# Designing a minibinder against a basic, strand-built surface

How can a small helical protein grip a surface rich in arginine and lysine? Acidic side chains offer complementary charge, but exposed salt bridges compete with water, so a binder usually needs close packing as well. This was the problem posed by a site, made mostly of β-strands, on a glutathione-specific gamma-glutamylcyclotransferase from Alphaproteobacteria.

Target sequence: MRNNTPVQGKQLSKEDFLTGRHDEMIVESGLEKLMKRTPVEVRMARRDEMVCEAPAGDMVWVFGYGSLIWNPAFDYDEMRTGTLHGYHRQFCFWSKIGRGTPENPGMMLALDRGGSCKGVVLGVERERAQEELTSVFMRELTGETYHAKWGKVRTDKGTVDAITFVANHDAEQYVGRRPPEEIARYIARGCGHLGPCTDYLFNTTQHLEELGLNDPMMRRLCDLVELELS

Starting minibinder, 78 residues: MTLTEEEIDELLFDILAGLEHDDNADAFADLVVASQDQAGGGDDLVLTEAERDALAAFIREHQSPEDAEAIIAKYLDQ

A model of the two together, with the target as the first chain:
Amino acid sequence: MRNNTPVQGKQLSKEDFLTGRHDEMIVESGLEKLMKRTPVEVRMARRDEMVCEAPAGDMVWVFGYGSLIWNPAFDYDEMRTGTLHGYHRQFCFWSKIGRGTPENPGMMLALDRGGSCKGVVLGVERERAQEELTSVFMRELTGETYHAKWGKVRTDKGTVDAITFVANHDAEQYVGRRPPEEIARYIARGCGHLGPCTDYLFNTTQHLEELGLNDPMMRRLCDLVELELS
Amino acid sequence: MTLTEEEIDELLFDILAGLEHDDNADAFADLVVASQDQAGGGDDLVLTEAERDALAAFIREHQSPEDAEAIIAKYLDQ
């Protein structure tokens, strides 16, 4: 029996993002100098811009490739699986807050350039989208890790344009592509106020597999992390 | 000619090795989507001869000559 969890991570809820609890946890960690938080009004301005730009249609779509798959923290009306070309799911950022510490960083997923990514698109009816997508923009644009852009996602019911959060290569914590064994070591050791980085990896991989979304690298990382922990 | 999902993934990795701007990556990804949609919505990339030639021209425009011919030979030659 593994007993390493006096600091078990908790999934952040929609309410946590809407009330600014996520931002408060960063401040309470004492580590806010390590991540410049984007002002809330800037995050909301970006949301407003993208909802305004959304292509004609009944839905505004968001692409989920990581934690949005198992903890979207907003109420969507429709979900489809689909493929985004040109970006792949990658642990290409340090996590020195949340899923790690400065002394023992974990890693964060992003969409990095190259390849393809199977994930989900989460649709919100257009009349609700501005209000409902508040939590997504609060969570994804907290710092400078991601840029929001439009991506074309192929689904079995047609291609949709989806709000997509991709890696910002200019962000300080961007580390690019590393060997899987190195990634696994950091994930195995990383733990912060959101809990162990291993939970992040295992939850994401499990939900991808339950949806039939094959990602051999994520499974390989799970196997490597289990070796590190054994 | 037909590329499988795995070959599309590898092609997109190889193409991006020589691209300097995200706009070129987006343009190529959009071309892949459009081609898949025209072929009836399968996950494979089915190219007409004209589409194959256009893709090869795009690769030659954005890669060194040596890299472009290696990528074309690997993915686009029958």
């Amino acid at each position: 029996m593994r007993n390493n969890t006096p600091v078990q991570g908790k999934q952040l809820s929609k309410e946590d993002f809407l009330t600014g609890r996520h931002d408060e946890m960063i401040v309470e960690s004492g580590l806010e100098k390590l991540m410049k938080r984007t002002p809330v009004e800037v995050r909301m301005a970006r949301r407003d811009e993208m909802v305004c730009e959304a292509p004609a249609g009944d839905m505004v779509w968001v692409f989920g490739y990581g934690s949005l798959i198992w903890n979207p923290a907003f109420d969507y009306d429709e979900m489809r699986t689909g493929t985004l070309h040109g970006y792949h799911r990658q642990f290409c950022f340090w996590s020195k807050i949340g899923r790690g510490t400065p002394e023992n960083p974990g890693m964060m997923l992003a969409l990095d350039r190259g390849g393809s990514c199977k994930g989900v698109v989460l649709g919100v009816e257009r009349e609700r989208a501005q209000e409902e997508l508040t939590s997504v923009f609060m969570r994804e644009l907290t710092g400078e890790t991601y840029h929001a852009k439009w991506g074309k996602v192929r689904t079995d019911k047609g291609t949709v344009d989806a709000i997509t959060f991709v890696a910002n290569h200019d962000a300080e914590q961007y580390v690019g592509r590393r060997p899987p064994e190195e990634i696994a070591r950091y994930i195995a050791r990383g733990c912060g106020h959101l809990g162990p980085c291993t939970d992040y990896l295992f939850n994401t991989t499990q939900h991808l597999e339950e949806l039939g979304l094959n990602d051999p690298m994520m499974r390989r990382l799970c196997d490597l992390v289990e070796l590190e922990l054994s | 000619m037909t590329l499988t999902e795995e070959e599309i993934d590898e092609l997109l990795f190889d193409i991006l090795a020589g691209l300097e701007h995200d706009d070129n990556a987006d343009a190529f990804a959009d071309l892949v989507v459009a081609s898949q949609d025209q072929a009836g919505g399968g996950d494979d990339l089915v190219l007409t001869e004209a589409e194959r030639d256009a893709l090869a021209a795009f690769i030659r425009e954005h890669q060194s000559p040596e890299d472009a011919e290696a990528i074309i030979a690997k993915y686009l030659d029958q």

All structures and binding changes described here were computed, and none was measured.

In the starting model, the binder's first helix paired Glu5 with target Lys118 and laid Leu12 and Phe13 across target His85, His88, Gly114 and Gly115. On its second helix, Asp22, Asp26 and Asp37 formed salt bridges with target Arg113, Lys149 and Arg154, respectively. Each new design was made from the best design so far and compared with it. All substitutions were in the binder.

## 1. Val32→Leu

The Val32→Leu variant showed poorer predicted binding. On the second helix, both valine and leucine rested against target His85. The longer side chain found no new partner and may have fitted less comfortably, though the contacts did not reveal why. Valine stayed.

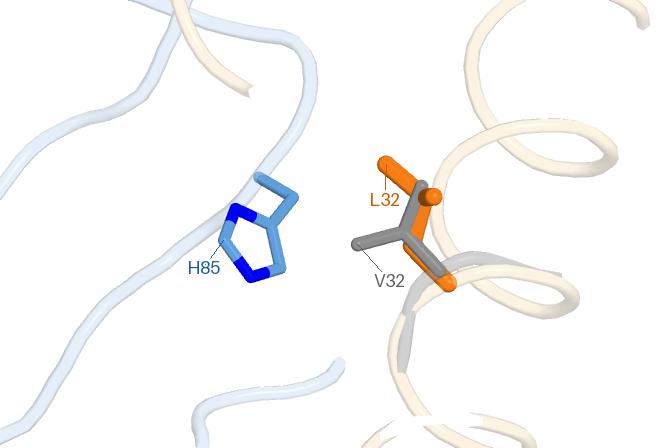
Val32→Leu beside target His85, with the old side chain in gray, the new one in orange and the target in blue. Here and below, any dashes link polar atoms that lie close in one sampled model; the discussion ignores those that don't recur across predictions.

## 2. Phe13→Met, His21→Lys and Gln36→Leu

My read on the prediction for Phe13→Met, His21→Lys and Gln36→Leu: probably a gain in affinity. Met13, on the first helix, kept phenylalanine's contacts with target His88 and Gly114 but not Gly115. Loop residue 21 only grazed target Arg113 in either form.

On the second helix, Leu36 gave up a hydrogen bond to target His85 while still lying against that ring and target Arg154. Binder Val33 left target Thr159 and took over from binder Ala29 and Val32 against His85. A histidine ring and an arginine's hydrocarbon stem can both suit leucine, but this design alone could not assign the credit. All three substitutions were carried forward.

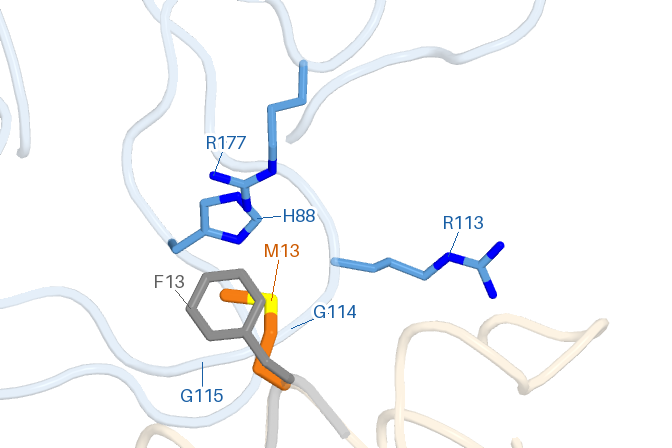
Phe13→Met with target His88, Arg113, Gly114, Gly115 and Arg177.

## 3. Leu16→Asn and Ala56→Glu

Leu16→Asn with Ala56→Glu was expected to raise affinity for the target. Leu16, on the first helix, had been resting on target Gly86 and Gly114. Asparagine packed against target Arg113 and Gly114 and hydrogen-bonded to both the backbone and side chain of that arginine. Further hydrogen bonds joined the binder's Lys21 backbone to Arg113, and binder Asp26 to target Tyr87.

Residue 56, on the third helix, had no lasting target contact either way, so the amide, which both donates and accepts hydrogen bonds, was the likelier contributor. Both substitutions were kept.

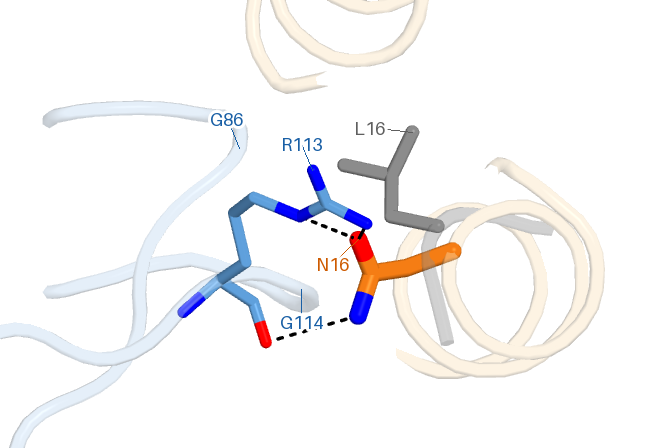
Leu16→Asn with target Gly86, Arg113 and Gly114.

## 4. Glu5→Lys, Asp22→Lys and Gly42→Tyr

The variant with Glu5→Lys, Asp22→Lys and Gly42→Tyr showed far poorer modelled binding. The salt bridges to target Lys118 and Arg113 vanished, and the binder docked differently. Loop Gly42 had bonded through its backbone to target Arg154, whereas tyrosine lay against target Pro180 and Met217. Reversing two charges that faced basic residues plausibly undid the original arrangement, although tyrosine may have contributed. The design was dropped.

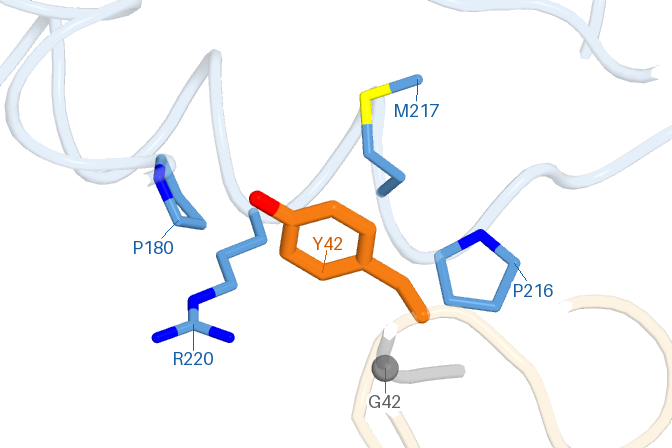
Gly42→Tyr with target Pro180, Pro216, Met217 and Arg220, the old binder superimposed on the new pose.

## 5. Ile8→Ser and Asp26→Gln

For Ile8→Ser and Asp26→Gln, the calculation pointed to a probable large loss in affinity. Ile8, on the first helix, had only brushed target His85, while Asp26 had engaged target Tyr87 and Lys149. The variant could not be placed reliably, leaving its contacts uncertain. Glutamine cannot form a salt bridge, and serine may have weakened the helix or its packing. Neither was kept.

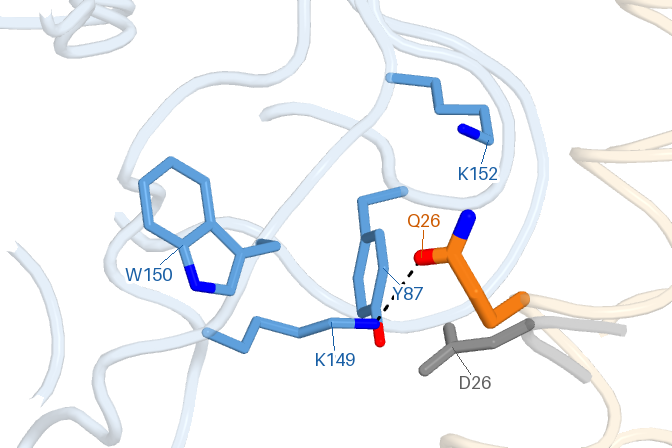
Asp26→Gln with target Tyr87, Lys149, Trp150 and Lys152.

## 6. Lys21→Asp

Lys21→Asp was expected to leave affinity essentially intact. The loop lost its backbone hydrogen bonds from residues 19 and 21 to target Arg113, and aspartate scarcely reached that arginine. Binder Ala29 gained contact with target His85, while binder Val33 left target Lys152. An acid that was merely near a base apparently offered no net benefit. Lysine stayed.

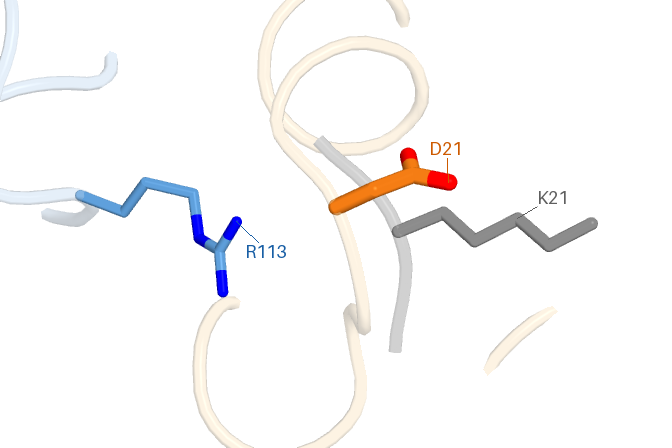
Lys21→Asp beside target Arg113.

## 7. Asn24→Asp

The Asn24→Asp variant showed better predicted binding. Neither side chain at this second-helix position touched the target consistently, so contacts did not explain the gain. Aspartate might have stabilized the start of the helix or added long-range attraction to the basic site. It was carried forward.

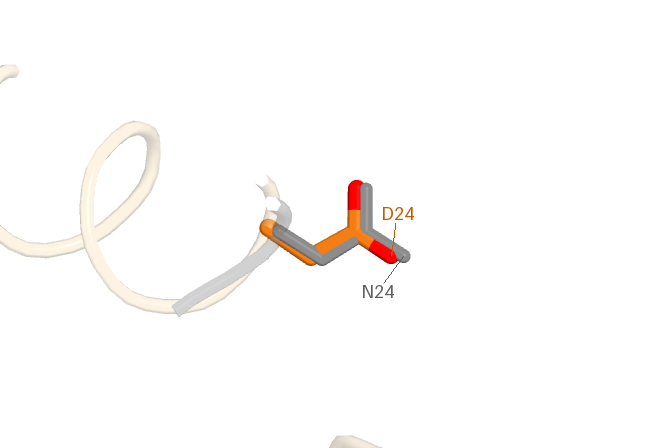
Asn24→Asp, with no target residue close enough to draw.

## 8. Glu5→Lys, Glu20→Gln and Leu36→Phe

My read on the model of Glu5→Lys, Glu20→Gln and Leu36→Phe: probably a large loss in affinity. Lys5 put a positive charge beside target Lys118, where a salt bridge had been. Phe36 touched target Arg154 but no longer His85, and binder Asp37 lost its salt bridge to Arg154. In the loop, Gln20 gained a backbone hydrogen bond to target Arg113. Repulsion and an ill-fitting ring were both plausible causes, and all three substitutions were discarded.

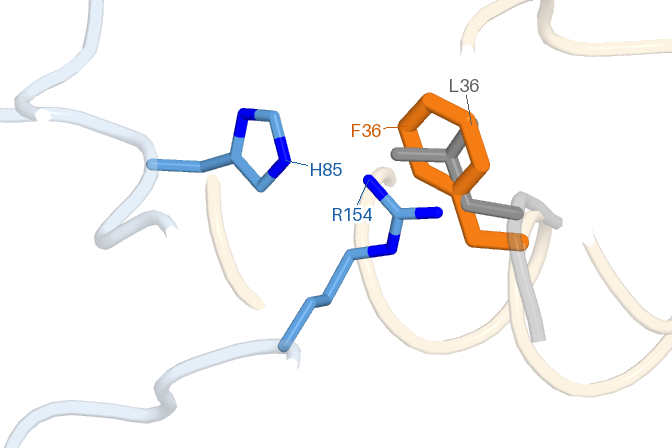
Leu36→Phe with target His85 and Arg154.

## 9. Gly42→Ser and Ala57→Asp

Gly42→Ser with Ala57→Asp was expected to leave affinity about where it was. Residue 42 bonded to target Arg154 through its backbone, which serine could do just as glycine had. Residue 57, on the third helix, had no stable target partner in either form. Neither substitution was adopted here.

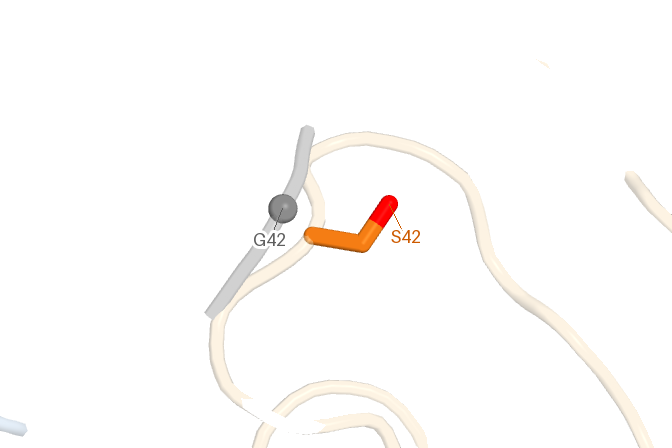
Gly42→Ser, with no target residue within drawing distance.

## 10. Ile15→Met and Ala57→Asp

The variant with Ile15→Met and Ala57→Asp showed roughly unchanged computed binding. Although residue 15 belonged to the first helix, neither it nor residue 57 engaged the target steadily before or after, which probably explained the tolerance. The best design so far stood.

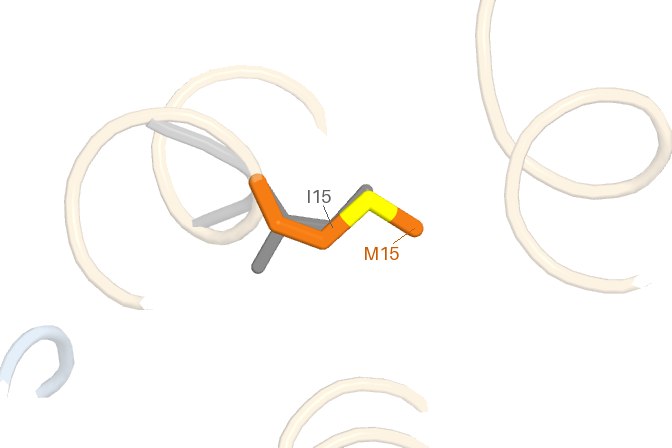
Ile15→Met, with no target residue near enough to show.

## 11. Met1→Arg, Asn16→Asp and Glu20→Asp

For Met1→Arg, Asn16→Asp and Glu20→Asp, the prediction suggested no real difference. Asp16 still packed against target Arg113 and Gly114, but exchanged asparagine's hydrogen bonds for a salt bridge to the arginine. Asp20 added a backbone hydrogen bond to Arg113, and terminal residue 1 remained without a steady target contact. The two ways of holding the arginine appeared comparable, and none of the substitutions was kept.

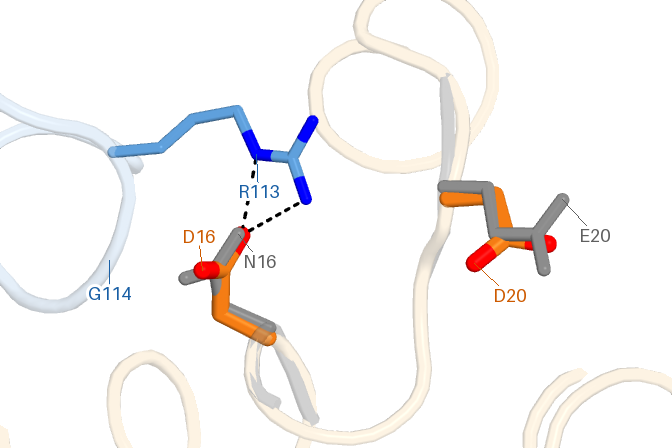
Asn16→Asp and Glu20→Asp with target Arg113 and Gly114.

## 12. Leu12→Ser, Asp22→Tyr and Leu36→Tyr

Together, Leu12→Ser, Asp22→Tyr and Leu36→Tyr were expected to lower affinity sharply. Residues 12 and 36 both lost contact with target His85. Tyr22 spread over target Tyr87, Arg113, His147 and Val166 and bonded to the backbone of target Ala167, but Arg113 lost its salt bridge and its side-chain hydrogen bond with binder Asn16. The new contacts apparently could not repay the lost charge pairing and leucine packing. The design was dropped.

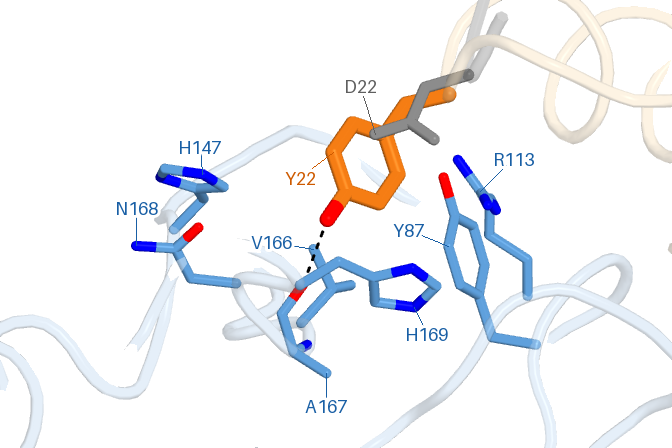
Asp22→Tyr with target residues including Tyr87, Arg113, His147, Val166 and Ala167.

## 13. Leu36→Gln

The Leu36→Gln variant showed far poorer predicted binding. Restoring the original glutamine recovered the hydrogen bond to target His85 but sacrificed packing on His85 and Arg154. Binder Val33 also left His85 as Ala29 and Val32 returned, and binder Lys21 lost its backbone bond to target Arg113. This reversal isolated one substitution from design 2, suggesting that nonpolar packing here was worth more than a hydrogen bond. Leucine stayed.

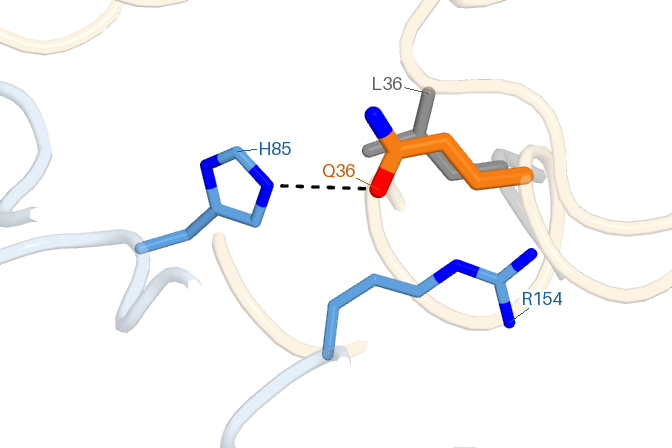
Leu36→Gln with target His85 and Arg154.

## 14. Glu7→Asp, Gly42→Ser and Glu51→Asn

My read on the prediction for Glu7→Asp, Gly42→Ser and Glu51→Asn: probably a gain in affinity. Residues 7 and 51, on the first and third helices, made no persistent target contact before or after. Ser42 preserved the backbone bond to target Arg154, which lost a hydrogen bond with binder Gly41 and gained a salt bridge with binder Asp43. That exchange may have helped, but design 9 also contained serine without improving, so no single substitution earned the credit. All three were kept.

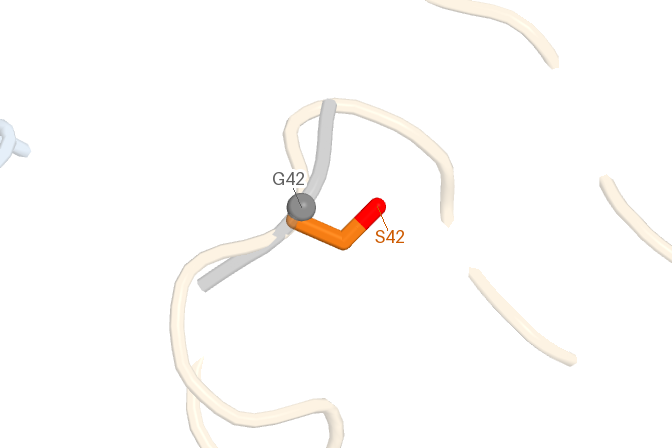
Gly42→Ser in this design, with no target residue close enough to draw.

## 15. Ala25→Ser

Ala25→Ser was expected to lower affinity greatly. Alanine, on the second helix, had nestled against target Arg113, whereas serine made no steady contact and the binder adopted another pose. The hydroxyl may have been costly to bury in a tight space, or serine may have weakened the helix. Alanine stayed.

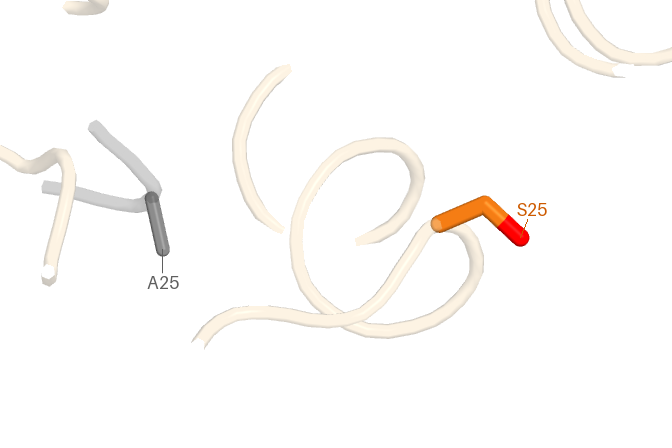
Ala25→Ser, with the old binder superimposed on the new pose and no target residue near enough to draw.

## What the predictions favored

Design 14 was the best overall, with far better predicted binding than the start. It carried Glu7→Asp, Phe13→Met, Leu16→Asn, His21→Lys, Asn24→Asp, Gln36→Leu, Gly42→Ser, Glu51→Asn and Ala56→Glu, and its interface was modelled with confidence.

Final sequence: MTLTEEDIDELLMDINAGLEKDDDADAFADLVVASLDQAGGSDDLVLTEANRDALEAFIREHQSPEDAEAIIAKYLDQ

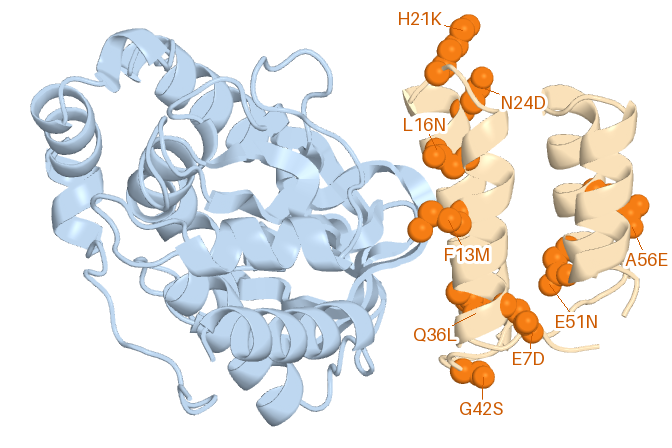
The final complex, with the target in pale blue, the binder in pale orange and side chains that differ from the start as orange spheres.

The predictions favored acids placed directly opposite the target's bases: binder Glu5 at Lys118, Asp22 at Arg113, Asp26 at Lys149, and Asp37 and Asp43 at Arg154. Between them, the binder's nonpolar Leu12, Met13, Val33 and Leu36 covered the target's histidines and glycines, with the clearest evidence for leucine at 36. Target Arg113 was well served by a short polar side chain at binder position 16, alanine at 25 and the intervening loop backbone. Aspartate at 24 helped without a steady contact.

The changes to avoid, each tested alone, were leucine at 32, glutamine at 36 and serine at 25. Designs that removed the acids at 5, 22 or 26, shortened Leu12 to serine or put an aromatic ring at 36 also fared far worse in the predictions, though always alongside other substitutions.